A nanobody against a NERD domain-containing protein from Haliscomenobacter

Target sequence: MTFHESGLVFRFPEDWLVRKFDSHTFYRGLSGFGFKAVDFIVLPPEGPLLLLEVKNYFNRDPRINAPVPPELLPIPAILADKLHEKSADTLEAILKIQRYYFRKWSYRLLLPWLFRLRWKRSDWVFWTLVHQRAHVDRQAQFVCWLESDDGQTDWKENLTRLLKAMAFDPPFEPLIVSINENPFFPNIVVEELKS

Starting nanobody sequence: QVQLVESGGGLVQAGGSLRLSCAASGATDSIAAYTWFRQAPGKEREFVAAVFPSLDVKTYLPSVKGRFTISRDNAKNTVYLQMSSLKPEDTAVYYCGGIESLRGGIGKNIRYWGQGTQVTVSS

The predicted pose of the binder on its target:
Amino acid sequence: MTFHESGLVFRFPEDWLVRKFDSHTFYRGLSGFGFKAVDFIVLPPEGPLLLLEVKNYFNRDPRINAPVPPELLPIPAILADKLHEKSADTLEAILKIQRYYFRKWSYRLLLPWLFRLRWKRSDWVFWTLVHQRAHVDRQAQFVCWLESDDGQTDWKENLTRLLKAMAFDPPFEPLIVSINENPFFPNIVVEELKS
Amino acid sequence: QVQLVESGGGLVQAGGSLRLSCAASGATDSIAAYTWFRQAPGKEREFVAAVFPSLDVKTYLPSVKGRFTISRDNAKNTVYLQMSSLKPEDTAVYYCGGIESLRGGIGKNIRYWGQGTQVTVSS
């Protein structure tokens, strides 16, 4: 599965269930009510649900493709607050989406059939499994895919320490990864989008 | 219960230096981070610097990075903001803030505020 986000191309294994959160009709309605959510909901076959946020601090003009100058990078404490808020808001949105579907009699009637058919492309199956992993199994982990200039190692290290010091619920440690530093998700292949 | 008292403000010429102090008293062991904010007349309160002692982290507003240094004297329970190469746009009331927990955010979880100290930078 291939997705584009913030000038990057993300490739996930075929047996993973992945959705861009901003493309969901129900989420677009929640956005109008002030909810901020992560870019991707990623459900691997095993392990925690991944709440994947993408932050690309290179020039928005792809012809230039240069890193954002250090003086224009967000303050680590402020960015950590935003990332933590997005994680919490995403978990709340998952709960509301599942409750919305559960109220439908057709959902309750047809869902066993959709699971029997192993229809992985069904939104009902996807959001049921996502809700199960995140809220029933309490296995959800925040991940930031961060692209920034390596010359800002203190900035990235400070961001990482602050984010890890904030409490996440469920209490999986938040991760920051990049194209050049991805020890945790070798199956997620990411490249810069070329013109 | 923690009380924060700022001092060291005043009038200084552009290019000059000041050191602000924030003396903490009370149950200071409960403080996870110390911050400095500033507010110019007619403007919103703006983050300046923070120190997170247990994390060994100091963060700064980009426009003051390299000119301002936040530090803490553990023996005196005092946090300092050393300001150098001061500019007229640094003119503001400077507030010291204390955060008990990083859970739920940094800017929204400032539990304690000082009364503020005026810094005026003349050209």
């Amino acid at each position: 599965m291939t997705f584009h986000e913030s000038g990057l191309v993300f490739r996930f294994p075929e047996d993973w269930l992945v959705r861009k959160f901003d493309s969901h009709t129900f989420y677009r309605g929640l956005s109008g009510f002030g909810f901020k959510a992560v870019d991707f909901i990623v459900l691997p076959p095993e392990g925690p649900l991944l709440l994947l946020e993408v932050k690309n601090y290179f020039n928005r003009d792809p012809r230039i493709n240069a890193p954002v100058p250090p003086e224009l990078l967000p303050i680590p404490a402020i960015l950590a607050d935003k990332l933590h808020e997005k994680s919490a808001d995403t978990l709340e949105a998952i709960l509301k989406i599942q409750r919305y579907y559960f109220r439908k009699w057709s959902y309750r009637l047809l869902l066993p059939w959709l699971f029997r058919l192993r229809w992985k492309r069904s939104d009902w199956v996807f959001w049921t499994l996502v809700h199960q992993r995140a809220h029933v199994d309490r296995q959800a982990q925040f991940v930031c895919w961060l692209e920034s200039d390596d010359g800002q190692t203190d900035w990235k290290e400070n961001l990482t320490r602050l984010l890890k010091a904030m409490a996440f619920d469920p209490p999986f440690e938040p991760l920051i990864v990049s194209i050049n530093e991805n020890p945790f998700f070798p199956n997620i292949v990411v490249e810069e989008l070329k013109s | 219960q923690v009380q924060l008292v700022e001092s060291g403000g005043g009038l200084v010429q552009a290019g000059g230096s000041l050191r602000l102090s924030c003396a903490a008293s009370g149950a200071t062991d409960s403080i996870a981070a110390y911050t400095w904010f500033r507010q110019a007349p007619g403007k919103e309160r703006e983050f300046v610097a923070a120190v997170f002692p247990s994390l060994d982290v100091k963060t700064y507003l980009p426009s003051v990075k390299g000119r301002f240094t936040i530090s803490r004297d553990n023996a005196k329970n005092t946090v300092y903001l050393q300001m150098s190469s001061l500019k007229p746009e640094d003119t503001a009331v400077y507030y010291c803030g204390g955060i008990e927990s990083l859970r739920g955010g940094i800017g929204k979880n400032i539990r304690y505020w000082g009364q503020g100290t005026q810094v005026t930078v003349s050209s």

The site on the target comprised two helical stretches with adjoining loops, from Glu71 to Glu85 and from Asp154 to Ala167. The nanobody's framework met the target's Ile75, its CDR2 loop lay against Arg161 and Leu162, and its CDR3 loop reached Ala77, Asp81 and Ala167. Nothing was measured: all structures and outcomes came from computer prediction. Numbering is sequential along each chain, and each mutant was compared with the working design, the best nanobody so far.

The first mutant put alanine in place of Asp56 in CDR2 and Leu102 in CDR3, which grazed the target's Arg161 and its Ala165 and Met166, respectively. Modelling suggested poorer binding. No reliable pose emerged, and such light contacts did not explain the loss.

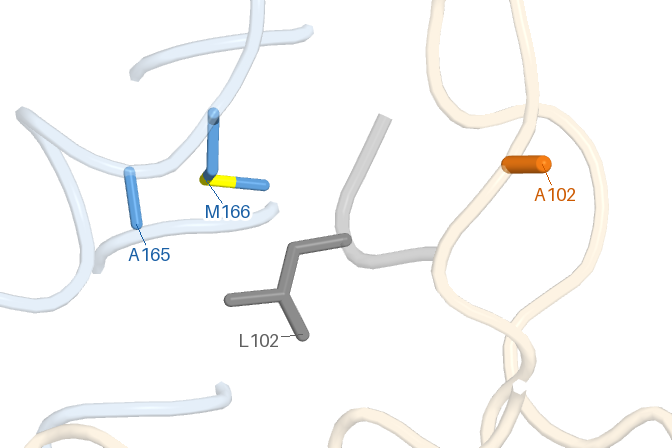
Alanine (orange) in place of Leu102 (gray), overlaid on the earlier pose, near the target's Ala165 and Met166 (blue). Each close-up shows one of several predicted models, with close polar atoms joined by dashes; only those that persist from model to model count as bonds in the text.

With isoleucine in place of Phe52, a CDR2 residue resting on the target's Leu162, the nanobody was predicted to bind worse. Its position was uncertain; perhaps a smaller, branched side chain could not stand in for the flat ring.

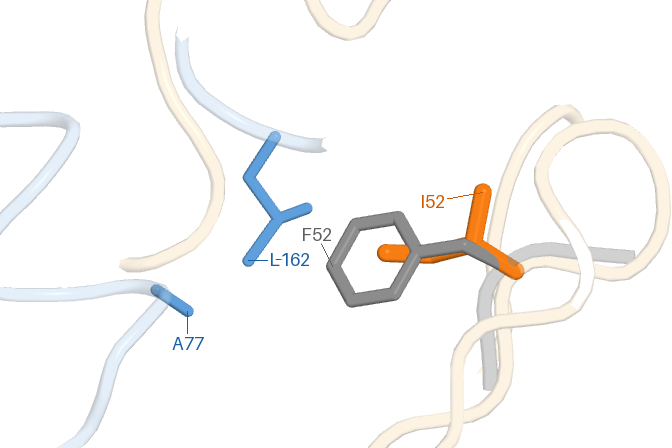
Isoleucine in place of Phe52, near the target's Ala77 and Leu162.

Isoleucine in place of Leu55 came with phenylalanine in place of Ile106. Leu55, in CDR2, had touched the target's Leu162 and Ala165, and Ile106, in CDR3, its Ala77; they made backbone hydrogen bonds to Arg161 and Asp81, respectively. The pair greatly raised predicted affinity and entered the working design. Both new side chains added packing against those hydrogen-bond partners. The binder's Phe52 reached Ala77 and its Leu102 settled on Ala165, while its Lys108 lost a salt bridge to Glu85. Broader packing plausibly outweighed that loss, though neither swap could be credited alone.

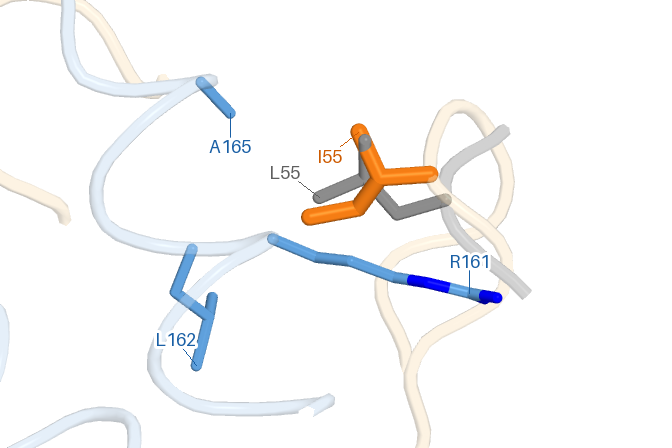
Isoleucine in place of Leu55, with the target's Arg161, Leu162 and Ala165.

Next came tyrosine in place of Phe52, which bridged the target's Ala77 and Leu162, and proline in place of Asp56, which had a backbone hydrogen bond to Arg161. This mutant was expected to fall far short of the working design. It had no dependable pose. A buried hydroxyl or a constrained backbone could have been responsible.

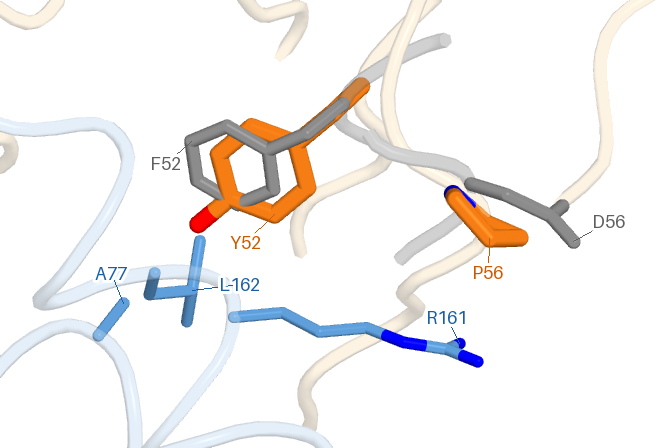
Tyrosine and proline in place of Phe52 and Asp56, near the target's Ala77, Arg161 and Leu162.

Valine in place of Phe52 was paired with phenylalanine in place of Val57, a CDR2 neighbor lying against the target's Asn158, Arg161 and Leu162. The prediction flagged a large loss of affinity. No convincing complex formed, hinting that the large and small side chains around Leu162 could not simply trade places.

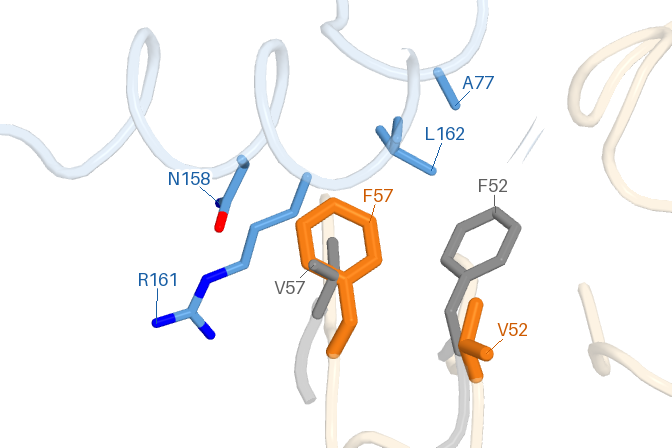
Valine and phenylalanine in place of Phe52 and Val57, overlaid on the earlier pose, near the target's Ala77, Asn158, Arg161 and Leu162.

Glycine in place of Leu102, which touched the target's Ala165, accompanied a return to isoleucine in place of Phe106, which covered Ala77 and Asp81. Calculation suggested much poorer binding. The pose was unreliable, possibly because both swaps removed nonpolar surface from CDR3.

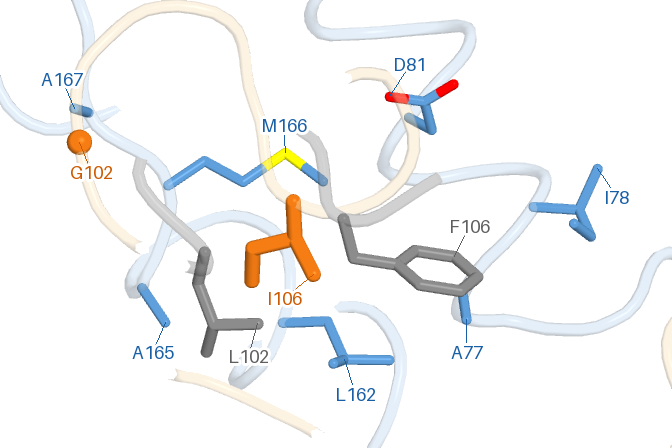
Glycine and isoleucine in place of Leu102 and Phe106, near the target's Ala77, Asp81 and Ala165.

With isoleucine in place of Arg103, a CDR3 residue leaning on the target's Ala167, the nanobody was predicted to bind far worse. Isoleucine still touched Ala167, and the binder's Ile55 lost its packing against Arg161. So small a change in contacts left the size of the drop unexplained.

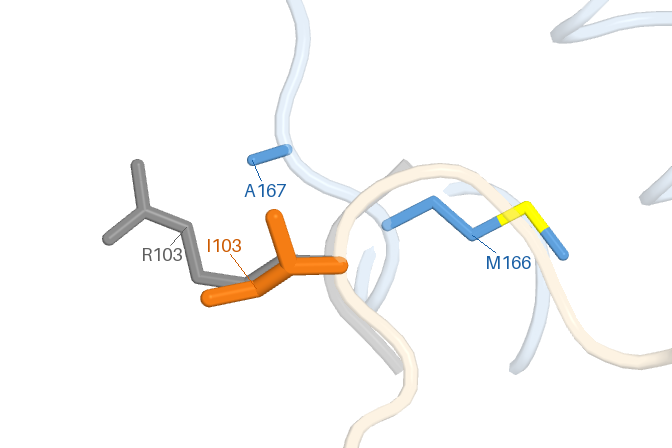
Isoleucine in place of Arg103, beside the target's Met166 and Ala167.

Arginine in place of Phe52 and asparagine in place of Phe106 replaced the two rings that met the target's Ala77. Together they sharply lowered predicted affinity. The nanobody could not be placed reliably; polar groups presumably paid for shedding water against this largely nonpolar surface.

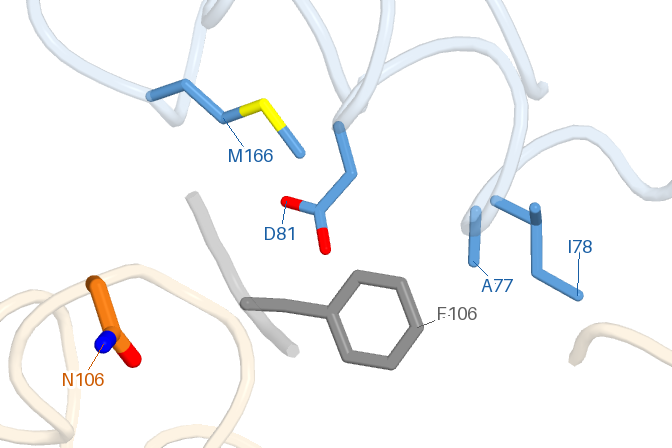
Asparagine in place of Phe106, overlaid on the earlier pose, near the target's Ala77, Ile78, Asp81 and Met166.

Another mutant had alanine in place of Gly104 and leucine in place of Gly107, both in CDR3. The first glycine brushed the target's His84 and Ala167, and the second made a backbone hydrogen bond to Asp81. The mutant was expected to surpass the working design, and replaced it. Ala104 made no lasting contact, whereas Leu107 kept the bond and covered Ala77 and Ile78. The binder also gained a salt bridge from Asp56 to Arg161, a bond between the backbones of Arg103 and Ala167, and packing from Phe106 to Ala80, while its framework lost contacts with Ile75 and Ile78. Added packing, a stiffer loop or both may have helped.

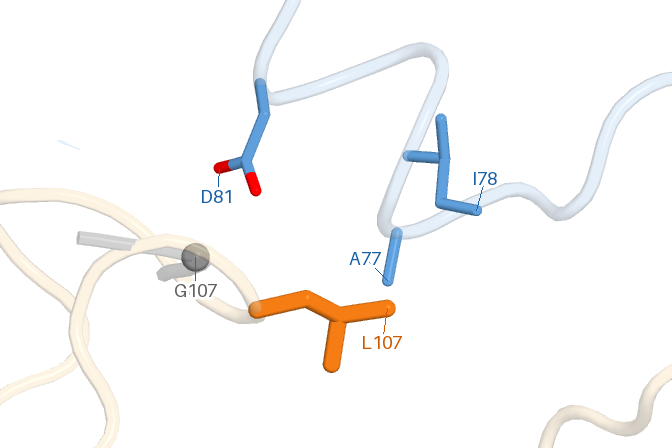
Leucine in place of Gly107, with the target's Ala77, Ile78 and Asp81.

Lysine in place of Thr59, a CDR2 residue skimming the target's Ile75, Pro76 and Ala77, came with valine in place of Leu107, which covered Ala77 and Ile78. A large loss of affinity was predicted. No trustworthy pose remained. The charge may have sat badly by a nonpolar patch, or valine's early branch may have strained the loop.

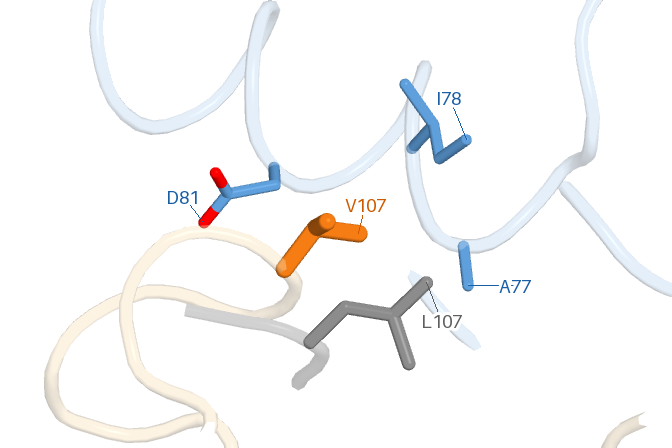
Valine in place of Leu107, near the target's Ala77, Ile78 and Asp81.

Leucine in place of Ile55 was combined with threonine in place of Lys58, whose backbone hydrogen bonds went to the target's Arg161 and Asn158, respectively. Modelling suggested essentially unchanged binding, and the working design stayed. Both bonds survived, though leucine lacked isoleucine's packing against Arg161. This tolerance hinted that the earlier large gain owed more to position 106 than to 55.

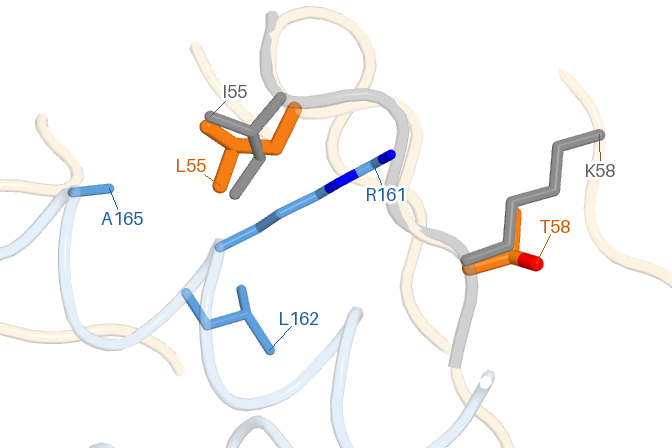
Leucine and threonine in place of Ile55 and Lys58, with the target's Arg161, Leu162 and Ala165.

Leucine in place of Phe106 altered a residue that by now touched the target's Ala77, Ala80, Asp81, Leu162 and Met166. This mutant was predicted to bind better, and became the working design. Leucine kept the backbone bond to Asp81 and all the packing except that with Ala80, while the binder's Asp56 lost its salt bridge. The gain thus seemed a matter of shape, with leucine fitting between the helices more comfortably than a ring.

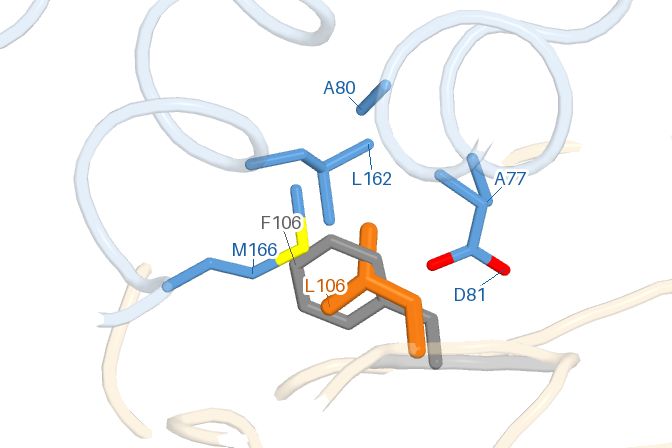
Leucine in place of Phe106, among the target's Ala77, Ala80, Asp81, Leu162 and Met166.

Introducing isoleucine in place of Leu102, which rested on the target's Ala165, left predicted affinity about the same, and the swap was not kept. The contact persisted, suggesting that either isomer could cover this small methyl group.

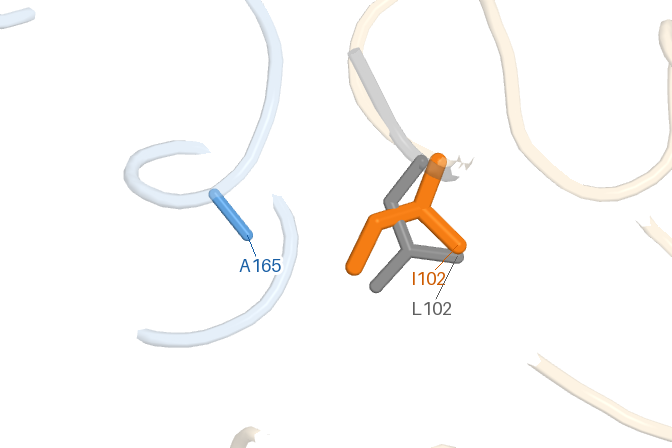
Isoleucine in place of Leu102, beside the target's Ala165.

Valine in place of Ile55, which lay on the target's Arg161, Leu162 and Ala165, was joined by serine in place of Arg103, which lay on Ala167. The mutant was expected roughly to equal the working design, which was retained. Both positions lost their packing but kept their backbone hydrogen bonds, so those bonds may have mattered more. Arginine's charge appeared dispensable.

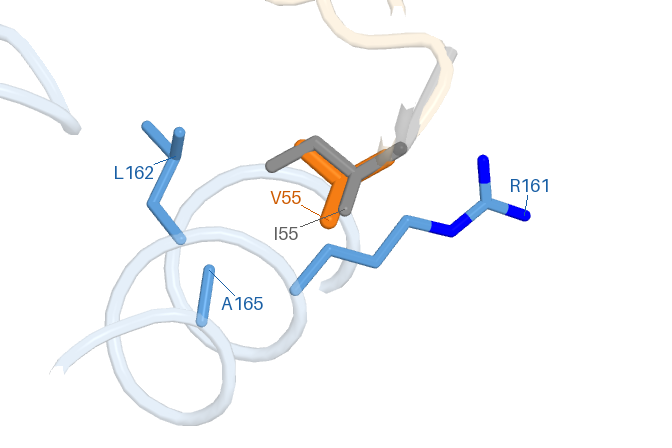
Valine in place of Ile55, near the target's Arg161, Leu162 and Ala165.

Proline in place of Ala104, which only grazed the target's His84, was flagged for a large predicted loss of affinity. Proline pressed against His84, the binder's Gly105 gained a backbone bond to Asp81, and its Asp56 regained the salt bridge. However, Arg103 lost both its bond and its packing with the target's Ala167, and Leu106 its packing with Asp81. The rigid ring probably bent CDR3 out of register.

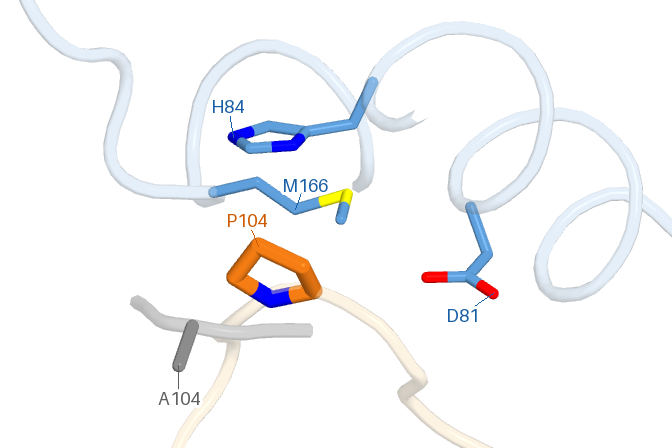
Proline in place of Ala104, with the target's Asp81, His84 and Met166.

Aspartate in place of Ile55 and valine in place of Leu102 changed two residues that shared the target's Ala165. Calculation suggested far poorer binding. No credible pose was found. Despite the nearby Arg161, a carboxylate may have been costly beside Leu162 and Ala165, though the shorter valine could also have contributed.

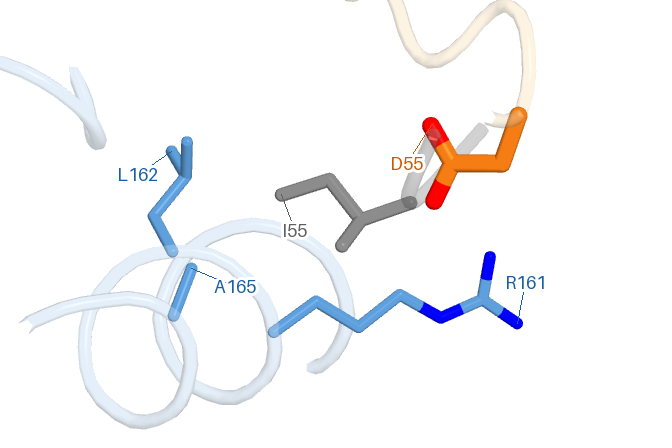
Aspartate in place of Ile55, overlaid on the earlier pose, near the target's Arg161, Leu162 and Ala165.

The best design overall differed from the start by Ile55, Ala104, Leu106 and Leu107. It had a confidently modelled interface and was predicted to bind far better than the original.

Final nanobody sequence: QVQLVESGGGLVQAGGSLRLSCAASGATDSIAAYTWFRQAPGKEREFVAAVFPSIDVKTYLPSVKGRFTISRDNAKNTVYLQMSSLKPEDTAVYYCGGIESLRAGLLKNIRYWGQGTQVTVSS

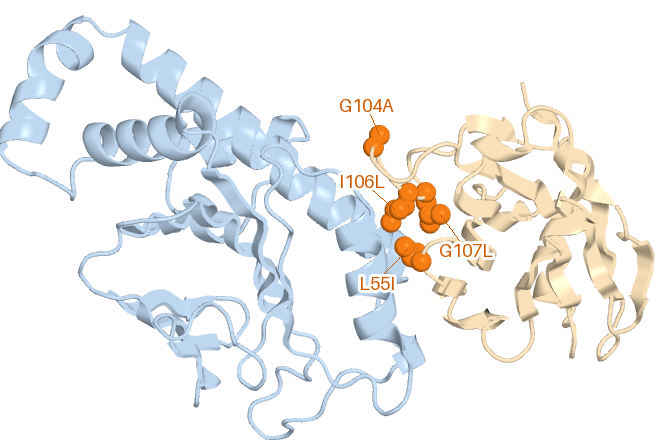
The final complex, with the target pale blue, the nanobody pale orange and the changed side chains as orange spheres.

The predictions favored well-fitted nonpolar side chains framed by backbone hydrogen bonds to the target's Asp81, Asn158, Arg161 and Ala167. In CDR3, this meant leucine at 106, spanning the target's Ala77, Leu162 and Met166; leucine at 107, over Ala77 and Ile78, adopted together with alanine at 104; and leucine or isoleucine at 102, against Ala165. In CDR2, it meant phenylalanine at 52 and an aliphatic residue at 55, with Val57 retained against the target's Leu162. The framework's Phe47 and Pro62, never varied, covered the target's Ile75.

The clearest swaps to avoid were isoleucine at 52 or 103 and proline at 104, each unfavorable alone. Polar or charged replacements at 52, 55, 59 and 106 also fared poorly, though only in paired swaps. Salt bridges came and went without tracking predicted affinity, suggesting that this target chiefly rewarded shape and an undisturbed backbone.